Client: Here are the sequences.

The target, a type 1 glutamine amidotransferase-like domain-containing protein from an unclassified Clostridium: MYKLLLTSAGFENPKVGNEFLKLINNNPSIVKVLFIPTASRTEDELYYVEESRKELLDVGIKEENIIIYNLDYTISNDVLDKISVVYVCGGNTFYLLNKIREVKFDSVLNKLMQSGVIYVGASAGSLVVGPNINIPDYSDSNDICISDFNGLNITDIVVVPHYSDRQKEIIDEAKKNTKYPIVPLTDSQALLIMHGNITIIE

The starting minibinder, 71 residues long: SSSSSSSSSGMSAAELRRLLKRGREIIEALKEKKTVSESSLRFMMKLLESNDNPDVRDAADELEDALASRN

The predicted pose of the binder on its target:
Amino acid sequence: MYKLLLTSAGFENPKVGNEFLKLINNNPSIVKVLFIPTASRTEDELYYVEESRKELLDVGIKEENIIIYNLDYTISNDVLDKISVVYVCGGNTFYLLNKIREVKFDSVLNKLMQSGVIYVGASAGSLVVGPNINIPDYSDSNDICISDFNGLNITDIVVVPHYSDRQKEIIDEAKKNTKYPIVPLTDSQALLIMHGNITIIE
Amino acid sequence: SSSSSSSSSGMSAAELRRLLKRGREIIEALKEKKTVSESSLRFMMKLLESNDNPDVRDAADELEDALASRN
């Protein structure tokens, strides 16, 4: 019964932001977002974190309702109170997965989603919730040298973000060699998973 | 100016406020015996030790004290 909006480039395409509004019943002024920017480490990535925050403001989320959580320590129930959305930014997927594991956020995320909290991912945030983060032709560096590439398994779908037509042959070949459905997303697309249904937003 | 570029740590006032806020949250998490990310600890120690700002030096001292008290 999980609700996931898995994006490549967040709400760059306004149709993705409109779908987000539908998911929150067009009530953005009362929605609290747990905003996780941890995947971003470089100045370029941090620029896109600020763009993600602005996109939430643009659809009507109040600034005081955007709760930043850097995965620095185990999160307390006080912070989780009345969270309606978990938003996970892009950046380095290997680093993100490592930080989630270090503070055991995977169990917290499962509890939040079981209670009806909506998950929104951008780029790395869309990949990390799948079954495996080691996708073909991926630009992220495993500079922290993790050896366990299993994702959070919130979905059995492997999202490949930032898809371009140049990757078609590599992605088609990867689909033959894996048990997992692979869904490539261009920066204008998102994947909505809700009530057992899978929809491409474009 | 040229003198700031020769001695600069490169951090804006807004970045500094965010650094200190994040550092204090980690210090409080340590005092409360929460599990703290080892990656975050290494990162914060590096940043706090490399800056001459008095508030940053105070935060570095507090973090060292919290680490020394950790069981």

Where do they meet?

Consultant: Every structure and binding outcome here comes from computational prediction, not measurement. The binder lies along a target loop containing Asn70, Asp72, Tyr73 and Thr74. Binder Arg22 forms a salt bridge with Asp72, while binder Thr35 and Ser37 pair their backbones with Thr74 and Asp72. Binder Ser39 and Ser40 reach the neighbouring target residues Asn98, Lys99 and Glu102. We compare each mutant with the parent sequence, meaning the best design so far.

Client: Take E25N, K34L, T35E and D58K. Binder Glu25 rests on target Tyr73, Lys34 grazes that loop, Thr35 pairs with Thr74, and Asp58 has no lasting contact. Do these mutations disrupt association?

Consultant: Yes, severely: the prediction finds no reliable pose. Glutamate at 35 may disturb the backbone pairing, though any of the four could contribute.

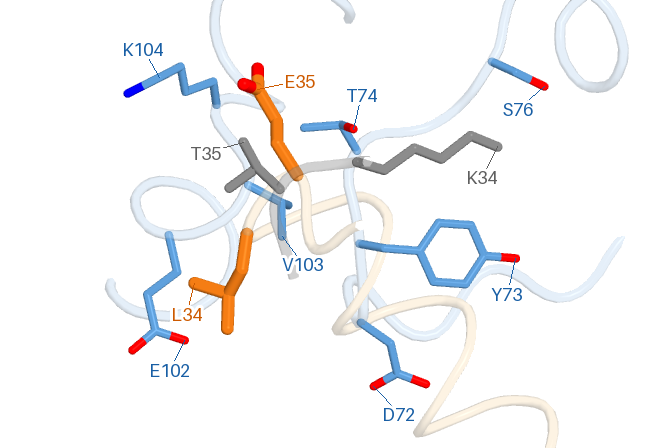
T35E and K34L overlaid on the parent pose near target Tyr73 and Thr74, with old side chains gray, new ones orange and target residues blue. In every panel, a dashed line is a polar contact in that particular model; the text goes by what most predictions agree on, which may be fewer bonds.

Client: Comment on whether E25P, K34N, S37A and S39I favour binding. Binder Glu25 and Lys34 lie by target Tyr73, and both serines hydrogen-bond to target Glu102.

Consultant: They strongly disfavour predicted binding, leaving the placement uncertain. Proline may distort the first helix, and two hydroxyl groups vanish from beside an acid.

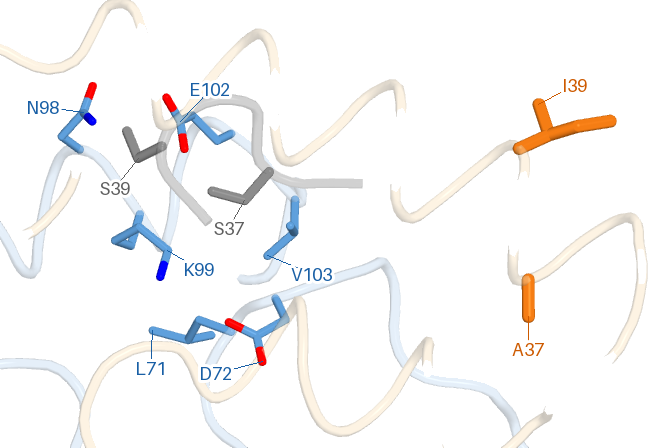
S37A and S39I overlaid on the parent pose near target Asp72 and Glu102.

Client: True or false: R18H, E28Q, K34H and F43E would favour binding. Of the old residues, only Lys34 touches the target, and lightly.

Consultant: True, the model plainly prefers this mutant, which becomes the parent sequence. Binder His18 meets target Leu46, His34 meets Tyr73, and binder Glu43 hydrogen-bonds to Tyr95; Gln28 makes no lasting contact. Binder Ser12 and Glu15 also reach target Glu43, although Thr35 and Ser37 lose some packing. The broader footprint probably helps, but no single mutation can take the credit.

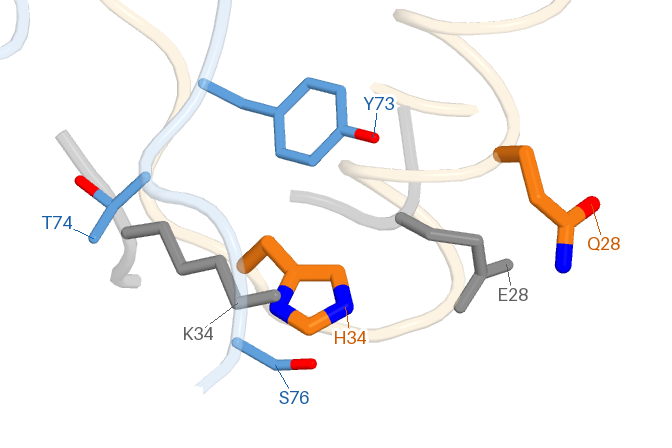
K34H and E28Q with target Tyr73, Thr74 and Ser76.

Client: Consider E15P, E25S, I26L and E43W. Binder Glu15 bonds to target Glu43's backbone, Glu25 now bonds to Asn70, Ile26 sits against Asp72, and binder Glu43 bonds to Tyr95. Do they raise, lower or preserve binding?

Consultant: They lower predicted binding sharply, and no dependable complex emerges. Proline cannot reproduce Glu15's side-chain bond, and tryptophan may be too bulky beside Tyr95.

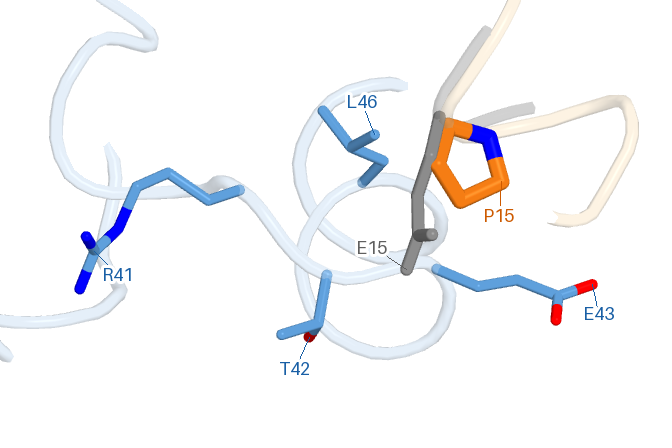
E15P overlaid on the parent pose near target Thr42 and Glu43.

Client: Would S12R, H18W, V36Y and E43F make a stronger or weaker binder? The old residues touch target Glu43, Leu46, Tyr73 and Tyr95, respectively.

Consultant: Much weaker, by prediction, with no settled pose. All four side chains grow, so crowding is plausible, and phenylalanine gives up the hydrogen bond to Tyr95.

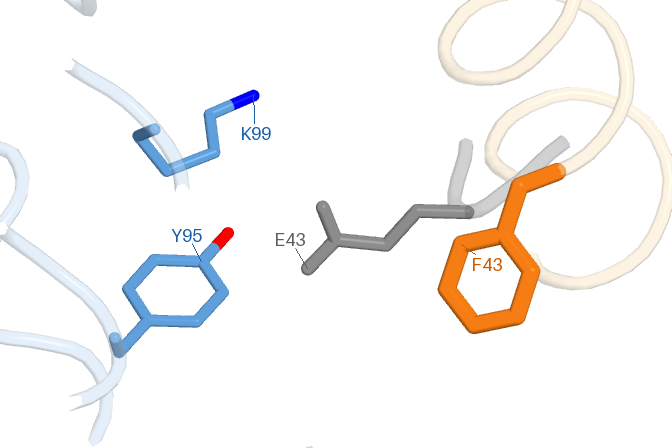
E43F overlaid on the parent pose near target Tyr95 and Lys99.

Client: Do E15K, R22Q, I26H and S39N disrupt association? Binder Glu15 holds target Glu43's backbone, Arg22 and Ile26 meet Asp72, Arg22 also bonds to Tyr95, and Ser39 bonds to Glu102.

Consultant: Yes, badly; the model cannot place this mutant with confidence. Neutral glutamine cannot keep the salt bridge to Asp72, which is one likely cost among several.

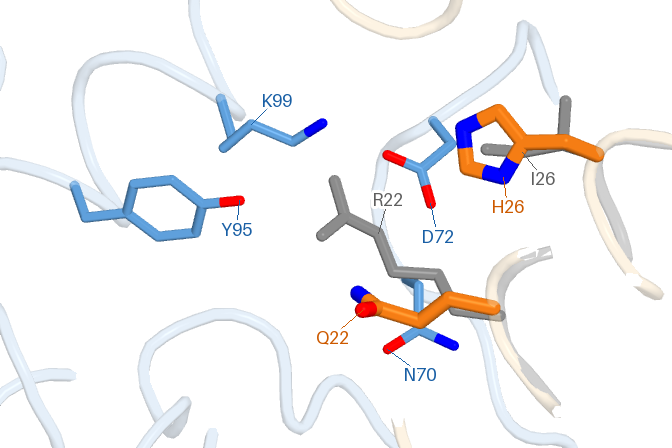
R22Q and I26H overlaid on the parent pose near target Asn70 and Asp72.

Client: How about S12M, V36A, S39Q and E43P: favourable or unfavourable? Those positions currently contact target Glu43, Tyr73, Glu102 and Tyr95, in that order.

Consultant: Very unfavourable in the prediction, which yields no trustworthy pose. Alanine offers the Tyr73 ring less surface, and proline may bend the second helix.

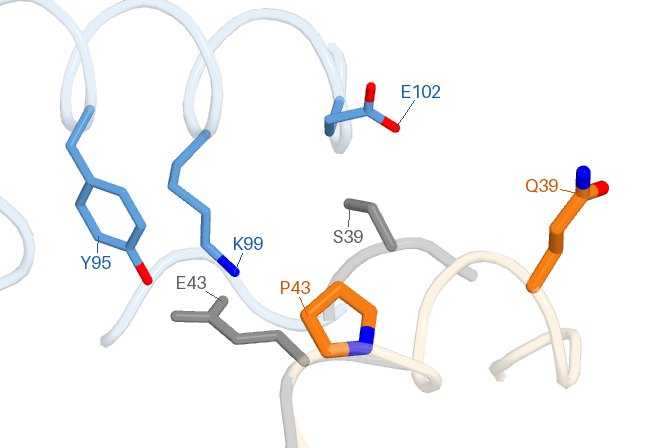
E43P and S39Q overlaid on the parent pose near target Tyr95 and Glu102.

Client: True or false: E15Q, E25D, A29E and S39E would favour binding. Binder Glu15 bonds to target Glu43, Glu25 to Asn70 and Ser39 to Glu102, while Ala29 rests on Tyr73.

Consultant: False; predicted binding falls steeply and the docking becomes unreliable. An acid at 39 could repel Glu102, and another at 29 puts charge against an aromatic ring.

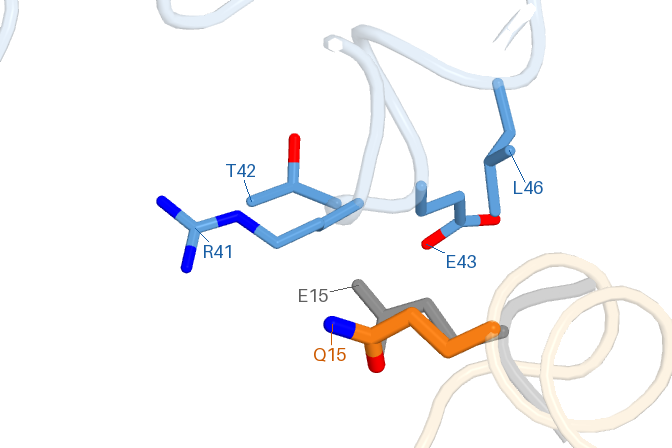
E15Q overlaid on the parent pose near target Thr42 and Glu43.

Client: Consider E15R, R22K, V36P and E43S, whose old residues engage target Glu43, Asp72, Tyr73 and Tyr95, respectively. Does binding rise, fall or hold?

Consultant: It is predicted to fall a long way, without a convincing pose. Lysine keeps the charge but lacks arginine's spread of hydrogen-bond donors, and proline may reshape the pairing loop. Their effects cannot be separated from the rest.

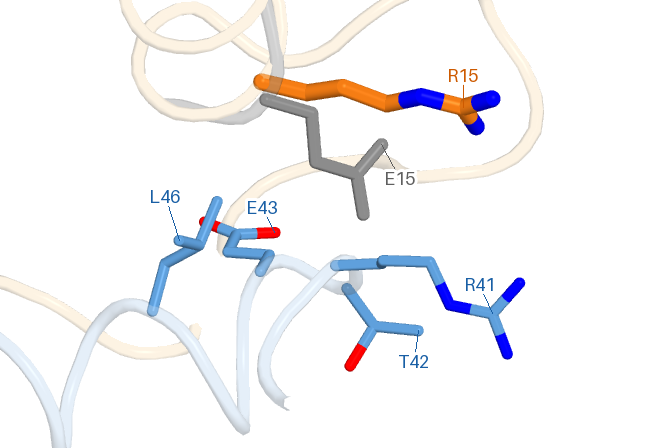
E15R overlaid on the parent pose near target Arg41 and Glu43.

Client: Binder Ser37 pairs its backbone with target Asp72. Would S37T alone make a stronger or weaker binder?

Consultant: Neither; the predictions are comparable, so serine stays. Threonine keeps the pairing and adds contact with target Glu102 and Val103. There seems to be room for its methyl group, but little reward.

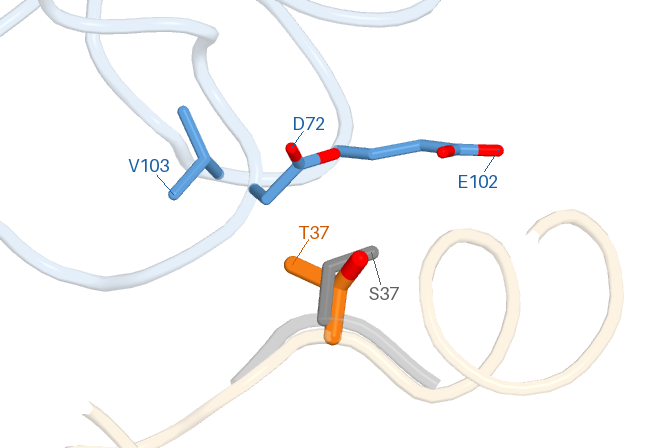
S37T with target Asp72, Glu102 and Val103.

Client: Do A14V, E15D, H18R and A29V disrupt association? Binder Ala14 brushes target Glu43 and Leu46, Glu15 bonds to Glu43's backbone, His18 lies on Leu46, and Ala29 on Tyr73.

Consultant: Yes, predicted association is plainly weaker. Val29 keeps Tyr73, but Val14 has no lasting contact, and the shorter Asp15 only skims Leu46. Arg18 gains a salt bridge to target Glu50 while approaching the like-charged Arg53. Binder Ser39 picks up Lys99, yet bonds to Asn70 and Tyr95 disappear, as does Ser12's contact. The losses apparently outweigh the gains.

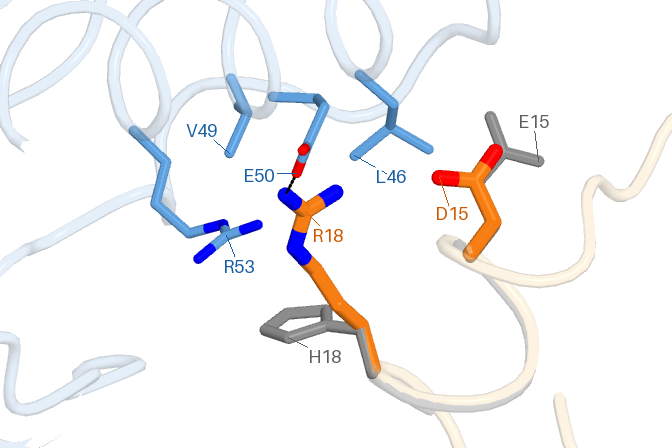
H18R and E15D, with the parent overlaid on the new pose, near target Leu46, Glu50 and Arg53.

Client: Comment on S39G, which removes the binder hydroxyl bonded to target Glu102. Does it favour binding?

Consultant: It plainly favours predicted binding and joins the parent sequence. Gly39 hardly contacts Glu102, while binder Ser37 now settles against it. Removing the side chain may let the loop seat better, though the contacts explain little. Since this mutation stands alone, that hydrogen bond appears dispensable.

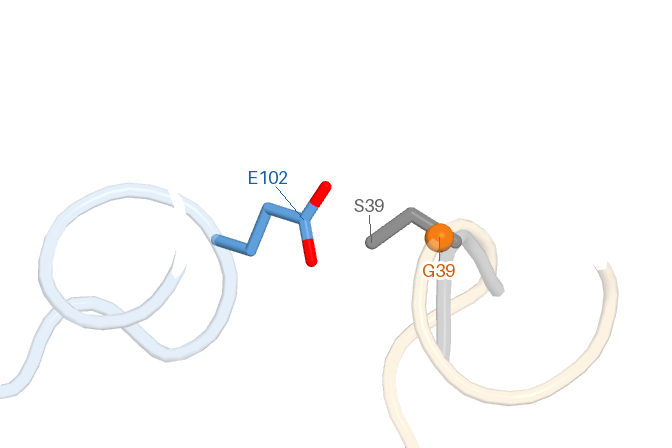
S39G beside target Glu102.

Client: True or false: A14R and E25L would favour binding. Binder Ala14 only brushes target Glu43 and Leu46, and Glu25 bonds to Asn70.

Consultant: True, with a clear predicted gain, and both enter the parent sequence. Arg14 lies along target Leu46 and Tyr47 and forms salt bridges with Glu43 and Glu50. Leu25 finds the nonpolar Ile68. Binder Arg17 and His18 now engage Glu50, and Ser12 hydrogen-bonds to target Glu43, although Arg22 releases Tyr95 and Glu15 leaves Thr42. Charge pairing and hydrophobic contact may both contribute.

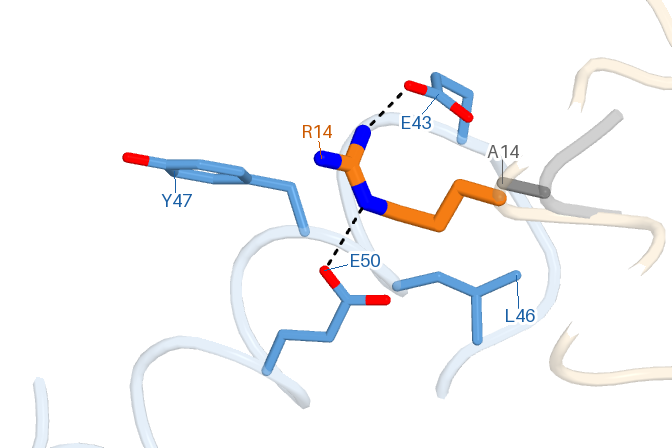
A14R with target Glu43, Leu46, Tyr47 and Glu50.

Client: Consider S12T and S37V. Binder Ser12 bonds to target Glu43; Ser37 bonds to Glu102 and pairs with Asp72. Do they raise, lower or preserve binding?

Consultant: They lower it greatly in the model, which loses any firm pose. The similarly shaped threonine is tolerated at 37 in an earlier parent, so valine's missing hydroxyl is a suspect. S12T could also be responsible.

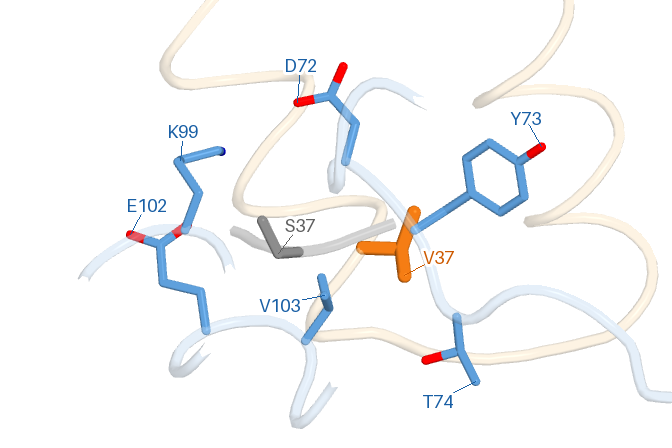
S37V overlaid on the parent pose near target Asp72 and Glu102.

Client: Would K21R and E43Q give a stronger or weaker binder? Binder Lys21 leans on target Ile68, and binder Glu43 bonds to Tyr95.

Consultant: Neither; predicted binding is much the same, and the parent stays. Arg21 still touches Ile68, and Gln43 still bonds to Tyr95. That suggests the tyrosine needs a polar partner, charged or not.

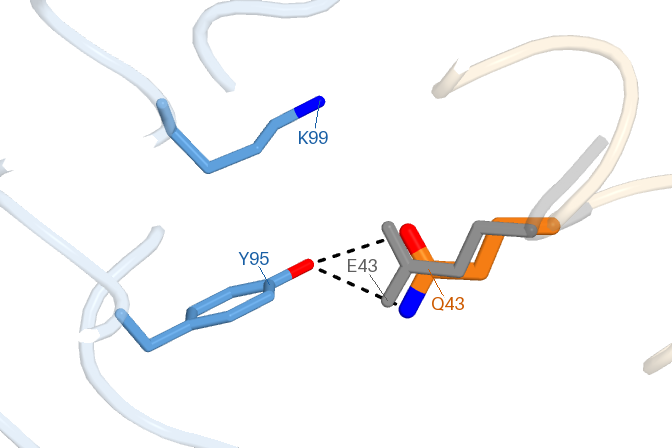
E43Q with target Tyr95 and Lys99.

Client: Do S12K, R14K, E15Q and E43Q disrupt association? Binder Ser12, Arg14 and Glu15 all hold target Glu43, Arg14 also bridges to Glu50, and binder Glu43 bonds to Tyr95.

Consultant: Yes, heavily, although the model still gives a pose. Lys12, Lys14, Gln15 and binder Ala13 all contact target Glu43, Gln15 reaches Arg41, and Gln43 keeps Tyr95. However, both salt bridges from position 14 vanish, and binder Arg17 and His18 let go of Glu50. Losing that network is the likeliest cause, so positive charge alone may not suffice.

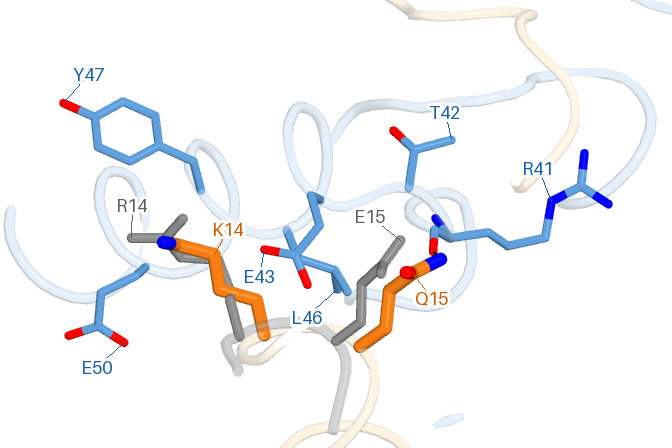
R14K and E15Q with target Arg41, Glu43 and Glu50.

Client: Binder Ser3 makes glancing contact with target Glu43 and Asp44. Does S3D favour or disfavour binding?

Consultant: It does neither in the prediction, and is not kept. Asp3 has no lasting contact, perhaps because the serine-rich tail can move away from those acids.

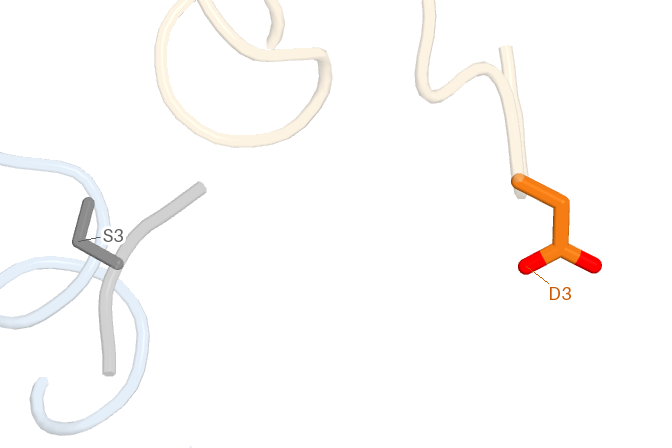
S3D, with the parent overlaid on the new pose and no target residue close enough to draw.

Client: True or false: R14M, R17P, R22Q and I26V would favour binding. The binder's arginines form salt bridges with target Glu43, Glu50 and Asp72, and Ile26 sits against Asp72.

Consultant: False; predicted binding is far poorer, with no credible pose. Three positive charges disappear from an interface facing acids, and proline probably strains the helix as well.

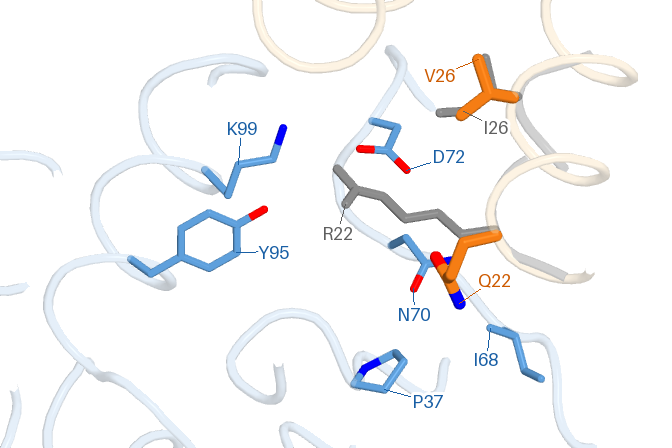
R22Q and I26V overlaid on the parent pose near target Asn70 and Asp72.

Client: Which design comes out best overall?

Consultant: The one carrying A14R, R18H, E25L, E28Q, K34H, S39G and F43E. Its predicted binding is far better than the starting design's, and its interface is confidently modelled.

Its sequence: SSSSSSSSSGMSARELRHLLKRGRLIIQALKEKHTVSEGSLREMMKLLESNDNPDVRDAADELEDALASRN

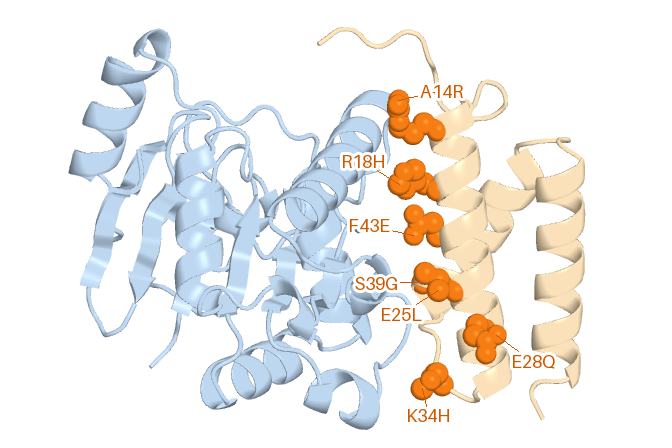
The final complex, with the target pale blue, the binder pale orange and side chains that differ from the start as orange spheres.

Client: So what does this target want from a binder?

Consultant: The predictions favour a first helix that meets the target's acids with arginines: binder Arg14 for Glu43 and Glu50, Arg17 for Glu50, and Arg22 for Asp72. Binder Ser12, Glu15 and His18 support them with hydrogen bonds. Nonpolar target surfaces take matching packing, with binder Leu25 on Ile68 and Ala29, His34 and Val36 around Tyr73.

They also favour keeping the backbone pairing at binder positions 35 and 37, a small hydroxyl side chain at 37, and glycine at 39. Binder Ser40 bonds to target Asp72 and Lys99 in the best design, and glutamate or glutamine at binder position 43 suits Tyr95.

They disfavour prolines in the contact helices or pairing loop, larger residues at 39, and replacing Arg14 or Arg22, even with lysine. Those warnings come from mutants with several mutations, so each is less certain than the predicted benefit of glycine at 39.